# Reading a Three-Helix Binder Against a DUF3227 Protein

Let's start with a phenylalanine. It belongs to the target, the DUF3227 domain-containing protein from Candidatus Bathyarchaeota archaeon, and it sits at the start of a helix, beside a groove lined with small and greasy side chains. A large ring next to a groove gives a binder something to press against. Our binder is a small protein of three helices.

One caution: the structures and the verdicts here are both computed, and no experiment stands behind either.

Target sequence: MGLVRMACGEDKEIIEVFRNVFRRVISSCLGGSVVEAVLFLLRERLRRDPFEVLWDDPKAFYSEMFRVFGDGAKVLVSVLVVGINNKYGLREDPSRLLEVMRSGQGSPDYVRSFMRRVAEVAGGE

Starting binder: NEKLEELLPKIIAKFKKQDLAKEFEEVVKSGDREKRDKFLEKLIRLFRKTGEMLNKFLEDEDDDDD

In silico complex, binder last:
Amino acid sequence: MGLVRMACGEDKEIIEVFRNVFRRVISSCLGGSVVEAVLFLLRERLRRDPFEVLWDDPKAFYSEMFRVFGDGAKVLVSVLVVGINNKYGLREDPSRLLEVMRSGQGSPDYVRSFMRRVAEVAGGE
Amino acid sequence: NEKLEELLPKIIAKFKKQDLAKEFEEVVKSGDREKRDKFLEKLIRLFRKTGEMLNKFLEDEDDDDD
Repeated sequence: MGLVRMACGEDKEIIEVFRNVFRRVISSCLGGSVVEAVLFLLRERLRRDPFEVLWDDPKAFYSEMFRVFGDGAKVLVSVLVVGINNKYGLREDPSRLLEVMRSGQGSPDYVRSFMRRVAEVAGGE
Repeated sequence: NEKLEELLPKIIAKFKKQDLAKEFEEVVKSGDREKRDKFLEKLIRLFRKTGEMLNKFLEDEDDDDD
């Protein structure tokens, strides 16, 4: 059991657009060095592309963020969601997304739907 | 979540005050692993401290008196 099946091509497109949105929003809000350092830490800890982990298993993604940042994981997700709402006109509730990620309830379907909505508005479909 | 939207500008200002935006890129280019790790530790502490502040802010909503 060494290899995890890669996401399909459609999923990869959503993941790629979401990664770019993450970079833009966090860089704009907190700074470019912050986004690069966060991504460096997540890649080191997850040993995979963090956004593929977010797509496959949002609870595992959030759990690792919590191990690294503690309650700072809430800060990062909250800044991301509010920043996305402001930049792209979405109305996602940061508290709801956080609860779904922490509990695993409705995950990954809820988180995938959010990522897809973001990819649609930011990537032009 | 009006309270969260009110708090976020303060969080953003806290990150800008630390002047983190320029240092990581320069440290990575230098190849200095020790400076890189120190930057990362500083960032981790900043996020953790900010998260504790966020939790305290949210806990100050209402007493459980009712």

That phenylalanine is the target's Phe69. Around it lie two target helices, one running through Cys29, Val34, Ala37 and Phe40, the other through Gly72, Val75 and Val79. The binder's first helix lays Leu4, Leu8, Ile11, Ile12 and Phe15 along them. Its third helix adds Leu40, Leu43, Ile44 and Phe47, with Arg48 and Asn55 making polar contacts. The short second helix sits near the target's Ser33.

Now we change things, always starting from the best sequence so far, which I'll call the parent sequence. Try to guess each result from the heading.

## Leu43Thr with Asn55Gly

The complex formed by the target and the binder bearing Leu43Thr and Asn55Gly is likely much looser than with the parent sequence. Both positions are on the binder's third helix. Leu43 rests on the target's Val34 and Ala37, and threonine keeps only Ala37. Asn55 hydrogen-bonds to Asp71 and Lys74, and glycine, with no side chain, keeps neither. Losing grease and polar contacts together probably hurts, but this mutant can't divide the blame. The parent sequence stays as it is.

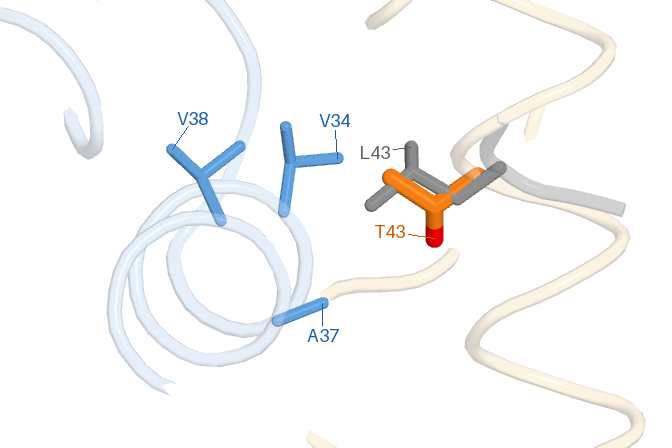
Leu43Thr in close-up, with the old side chain in gray, the new one in orange and the target's Val34, Ala37 and Val38 in blue. Each close-up shows one of several predicted models, with close polar atoms joined by dashes; only those that persist from model to model count as bonds in the text.

## Leu20Phe

Leu20Phe on the target: probable improvement. Position 20 is on the binder's second helix, where leucine sits against the target's Val34. Phenylalanine only comes near Ser33 and Val34. Elsewhere, Lys16 gains a hydrogen bond to the backbone of the target's Ser28, while Phe24 loses the one its own backbone made to Ser33. The same Lys16 bond also appears in the previous, failing mutant, so it is no reliable sign of success. The contacts don't really explain this gain. Leu20Phe is carried forward into the parent sequence.

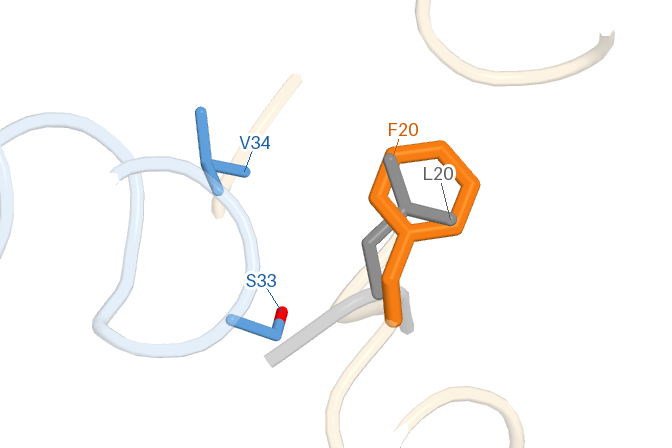
Leu20Phe in close-up, beside the target's Ser33 and Val34.

## Phe47Gly

Following Phe47Gly, the complex with the target is predicted to be far less stable. Phe47, on the third helix, fills the groove, touching the target's Leu30, Val34, Val38, Phe69, Gly72, Val75 and Leu76. Glycine merely comes near Phe69 and Gly72. The likely reason is size: nothing is left to fill the space the ring occupied. The mutation is dropped.

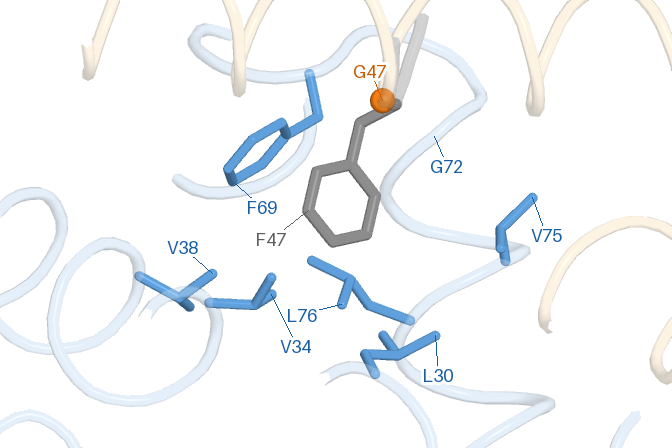
Phe47Gly in close-up, with the target's Leu30, Val34, Val38, Phe69, Gly72, Val75 and Leu76.

## Lys35Leu with Phe47Leu

Mutant: Lys35Leu with Phe47Leu; predicted classification: affinity-neutral. Residue 35 has no steady contact with the target, either as lysine or as leucine. At 47, leucine keeps the target's Phe69 and Leu76 but gives up the rest of the groove. A smaller side chain that is still greasy may preserve part of the fit, though the paired mutation could be masking a cost. The parent sequence doesn't change.

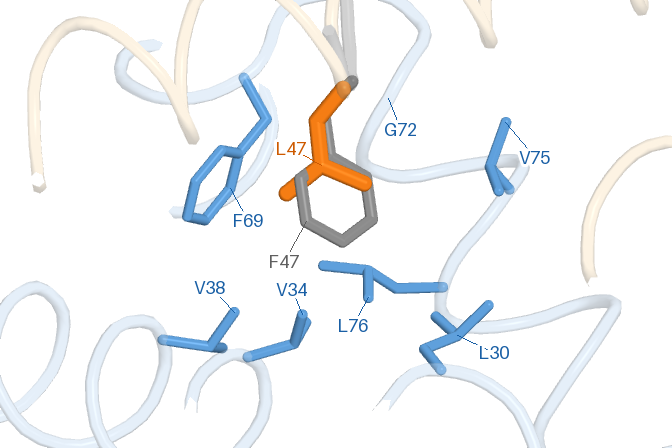
Phe47Leu in close-up, with the target's Leu30, Val34, Val38, Phe69, Gly72, Val75 and Leu76.

## Phe20Trp with Phe47Trp

With Phe20Trp and Phe47Trp assessed together, the binder is predicted to underperform the parent sequence by a wide margin. Phe20 sits loosely near the target's Ser33 and Val34, while Phe47 is buried in the groove. With both tryptophans in place, the model can't settle on a trustworthy arrangement, so there are no new contacts to interpret. Tryptophan is bulkier than phenylalanine and may overfill the groove at 47, but the pair doesn't prove it. Neither mutation is kept.

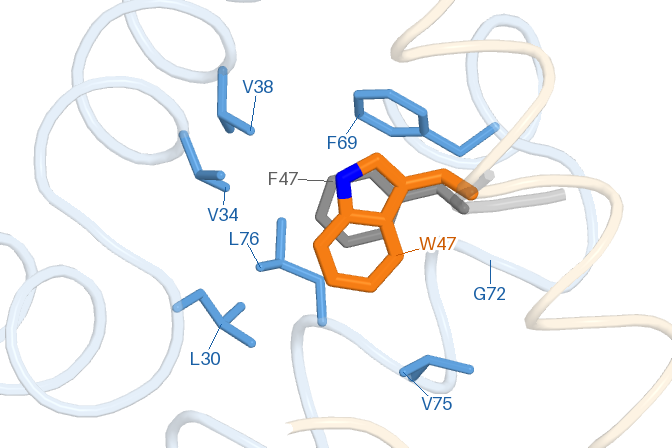
Phe47Trp in close-up, with the target's Leu30, Val34, Val38, Phe69, Gly72, Val75 and Leu76.

## Leu4Met with Leu43Ala

The complex formed by the target and the binder bearing Leu4Met and Leu43Ala is likely much looser than with the parent sequence. Leu4, near the start of the first helix, lies against the target's Ser78 and Pro94. Leu43 now touches Val34. Again the model gives no dependable placement. Alanine removes most of the greasy bulk at 43, which is a plausible cause, but methionine at 4 is not cleared by this mutant. Both are set aside.

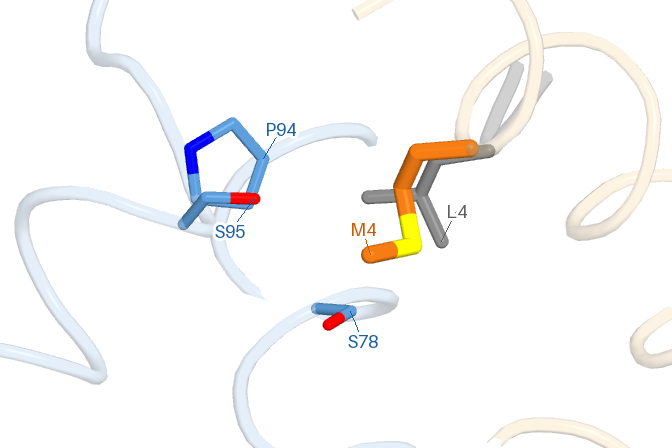
Leu4Met in close-up, near the target's Ser78, Pro94 and Ser95.

## Leu4His

Leu4His on the target: probable wash. Here position 4 changes alone. Histidine keeps leucine's contacts with the target's Ser78 and Pro94 and adds a hydrogen bond to Ser78. Meanwhile Lys16 loses its contacts with Ser28 and Cys29. The new polar contact may simply be offset by losses elsewhere. The parent sequence keeps its leucine.

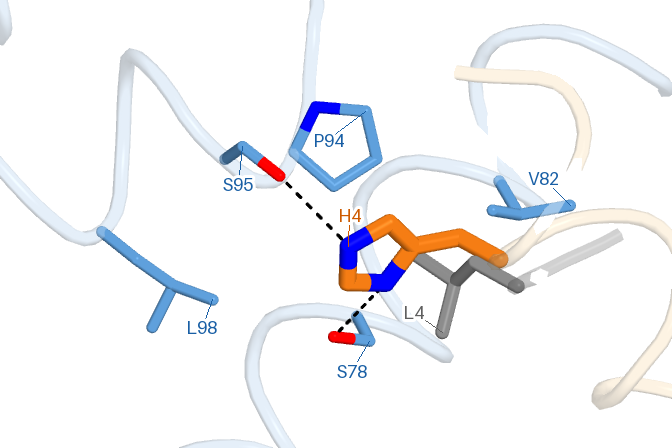
Leu4His in close-up, with the target's Ser78, Val82, Pro94, Ser95 and Leu98.

## Asn1Thr with Phe47Met

Following Asn1Thr and Phe47Met, the complex with the target is expected to be less stable. Asn1, in the loop before the first helix, hydrogen-bonds to the target's Asp93; threonine only comes near it. At 47, methionine holds Phe69, Gly72, Val75 and Leu76 but loses Leu30, Val34 and Val38. Either loss could contribute, and the pair can't separate them. The mutant is not adopted.

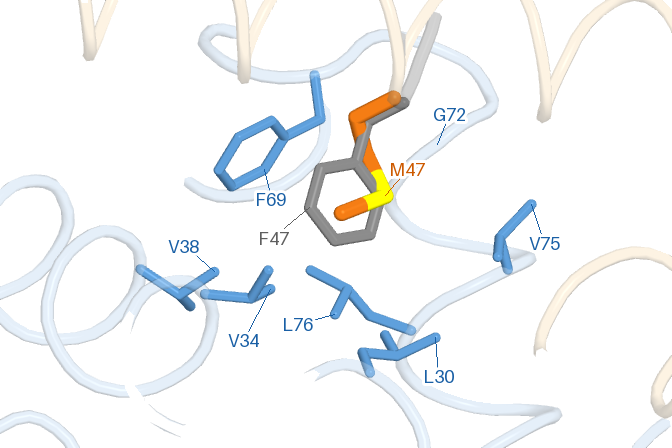
Phe47Met in close-up, with the target's Leu30, Val34, Val38, Phe69, Gly72, Val75 and Leu76.

## Ile12Val

Mutant: Ile12Val; predicted classification: affinity-neutral. Ile12 is on the first helix, against the target's Cys29. Valine is slightly smaller but just as greasy, and it keeps that contact, which probably accounts for the quiet result. Nothing is carried forward.

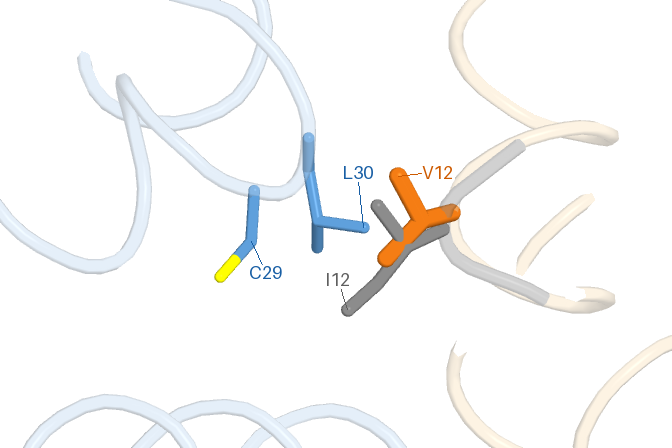
Ile12Val in close-up, beside the target's Cys29 and Leu30.

## Asp66Pro

With Asp66Pro assessed, the binder is predicted to perform like the parent sequence. Residue 66 is the binder's last, in a loose tail. Neither aspartate nor proline has a steady contact with the target, so a flat result makes sense. The aspartate stays.

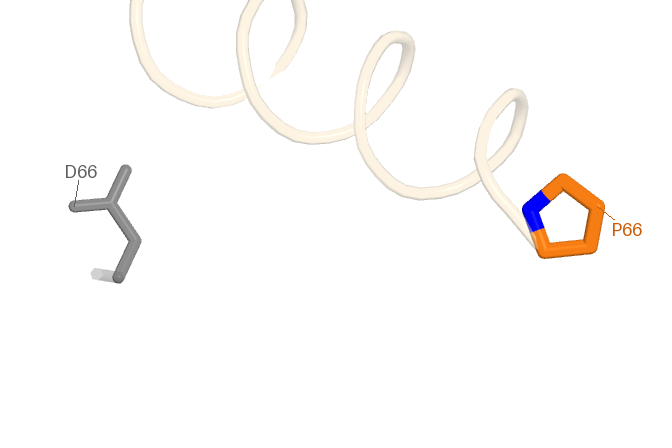
Asp66Pro in close-up, with the old binder laid onto the new pose and no target residue close enough to be drawn.

## Phe24Thr

The complex formed by the target and the binder bearing Phe24Thr is likely no different from that with the parent sequence. Phe24, on the second helix, touches the target's Ser33 and Glu36. Threonine loses Glu36 but stays on Ser33 and gains a hydrogen bond to it. A small polar side chain suits a serine, which may compensate for the lost ring. The parent sequence keeps phenylalanine.

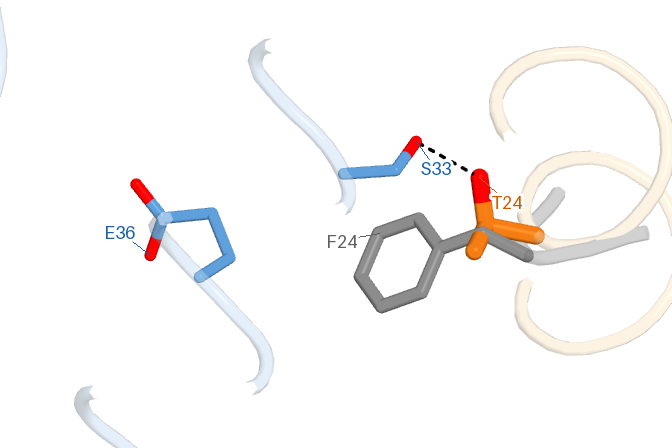
Phe24Thr in close-up, with the target's Ser33 and Glu36.

## Phe47His

Phe47His on the target: probable severe impairment. This is position 47 by itself, in the greasy groove. The model loses any reliable placement of the binder. Histidine has a ring too, but a smaller and more polar one, and that polarity is probably unwelcome among the target's Leu30, Val34, Val38 and Leu76. The mutation goes no further.

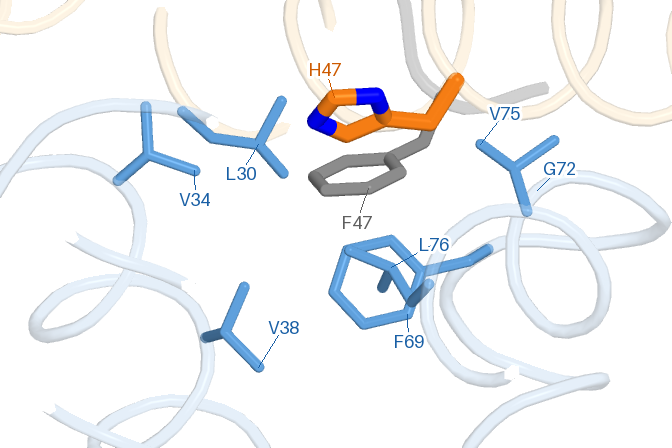
Phe47His in close-up, with the target's Leu30, Val34, Val38, Phe69, Gly72, Val75 and Leu76.

## Leu8Tyr with Asp66Ala

Following Leu8Tyr and Asp66Ala, the complex with the target is predicted to be equally stable. Leu8, on the first helix, sits against the target's Ser78, Val79 and Val82. Tyrosine keeps both valines and exchanges Ser78 for Cys29. Its ring is still largely greasy, which may be why the swap is tolerated. Residue 66 again has no steady contact, before or after. The parent sequence stands.

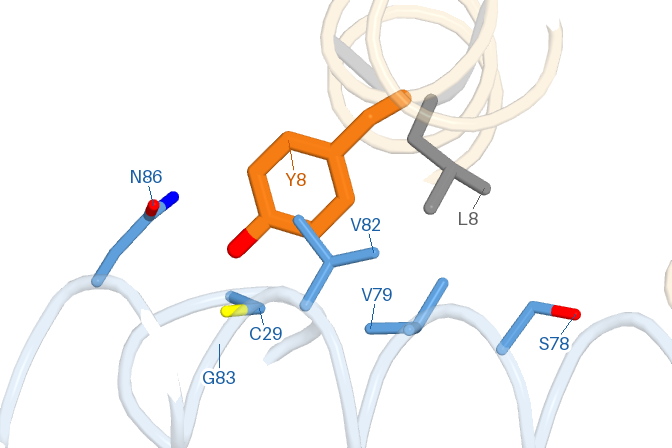
Leu8Tyr in close-up, with the target's Cys29, Ser78, Val79, Val82, Gly83 and Asn86.

## Leu43Phe

Mutant: Leu43Phe; predicted classification: strongly affinity-reducing. Leucine touches only the target's Val34 here. Phenylalanine reaches Val34, Ala37, Val38, Leu41 and Phe69, which looks like a bargain. But Phe47 loses Leu30 and Val38, and Asn55 loses its hydrogen bond to Asp71. The larger ring probably disturbs its neighbors, so more contacts at one residue need not mean a better interface. Leucine remains.

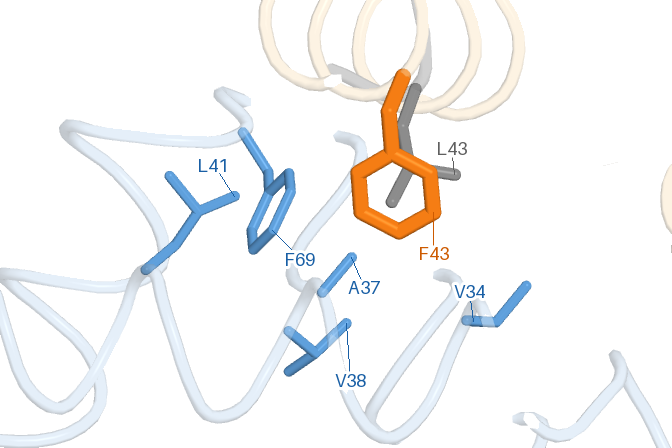
Leu43Phe in close-up, with the target's Val34, Ala37, Val38, Leu41 and Phe69.

## Asn55Ser with Asp66Gln

With Asn55Ser and Asp66Gln assessed together, the binder is predicted to outperform the parent sequence. Asn55, late in the third helix, hydrogen-bonds to the target's Asp71 and Lys74. Serine is smaller and keeps only the bond to Asp71. Residue 66 still has no steady contact. Fewer contacts with a better verdict is a result the contacts don't explain, and the pair leaves the credit unassigned. Both mutations join the parent sequence.

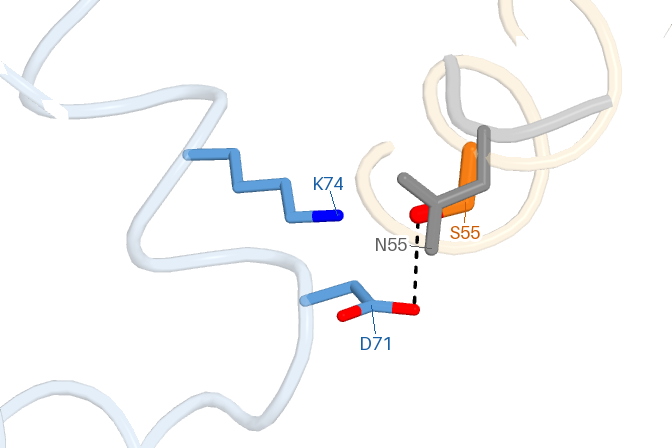
Asn55Ser in close-up, with the target's Asp71 and Lys74.

## Phe47Leu

The complex formed by the target and the binder bearing Phe47Leu is likely looser than with the parent sequence. Leucine keeps the target's Phe69, Val75 and Leu76 but loses Leu30, Val34, Val38 and Gly72. The smaller side chain probably fills the groove less well. Paired with Lys35Leu, this same mutation came out even, but in an earlier parent sequence, so we can't say whether residue 35 or the background made the difference. Phenylalanine stays.

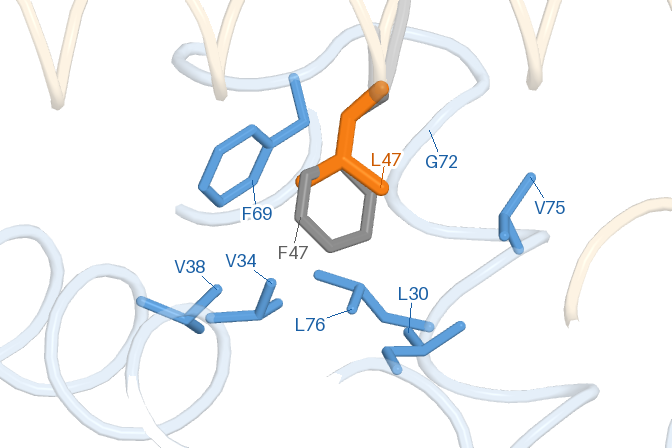
Phe47Leu in close-up, with the target's Leu30, Val34, Val38, Phe69, Gly72, Val75 and Leu76.

## The best design

The best design overall is the starting binder with Leu20Phe, Asn55Ser and Asp66Gln, and it is predicted to be better than the start.

Final binder: NEKLEELLPKIIAKFKKQDFAKEFEEVVKSGDREKRDKFLEKLIRLFRKTGEMLSKFLEDEDDDDQ

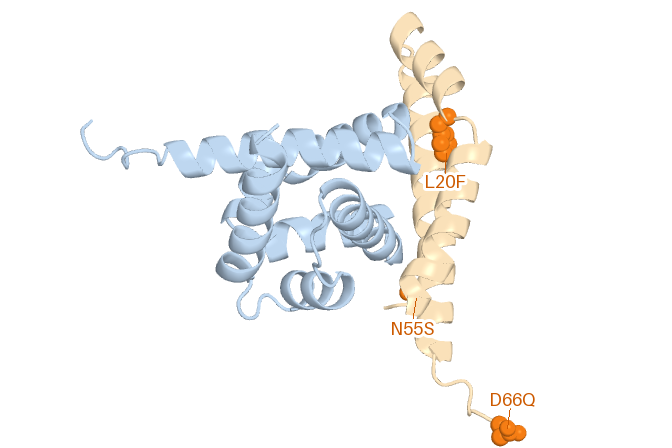
The whole final complex, with the target in pale blue, the binder in pale orange and the side chains that differ from the start as orange spheres.

## What this target wants from a binder

The predictions favor a greasy ring of the right size at binder position 47, set in the groove beside the target's Phe69. Phenylalanine is the best choice seen. Glycine and histidine, each tried alone, are strongly disfavored. Leucine is a lesser substitute, methionine and tryptophan did poorly only in company, and so their own cost is less certain.

Position 43 favors leucine. Phenylalanine alone is strongly disfavored; threonine and alanine also fared badly, though each arrived with a second mutation.

The first helix wants mostly greasy contact and allows some variety: valine at 12 and histidine at 4 are predicted to be neutral, as is tyrosine at 8, tested alongside a tail change. On the second helix, phenylalanine at 20 is favored for reasons the contacts don't show, and position 24 accepts either phenylalanine or threonine.

At position 55, a small polar side chain that can reach the target's Asp71 looks sensible. Serine appears in a favored pair and glycine in a disfavored one, so hold that lesson loosely. The tail at 66 seems to matter little: proline alone changes nothing.

So the predictions favor filling the groove with Phe47, protecting Leu43 beside it, and avoiding polar, missing or oversized side chains there. And don't judge a mutation by its contact list alone.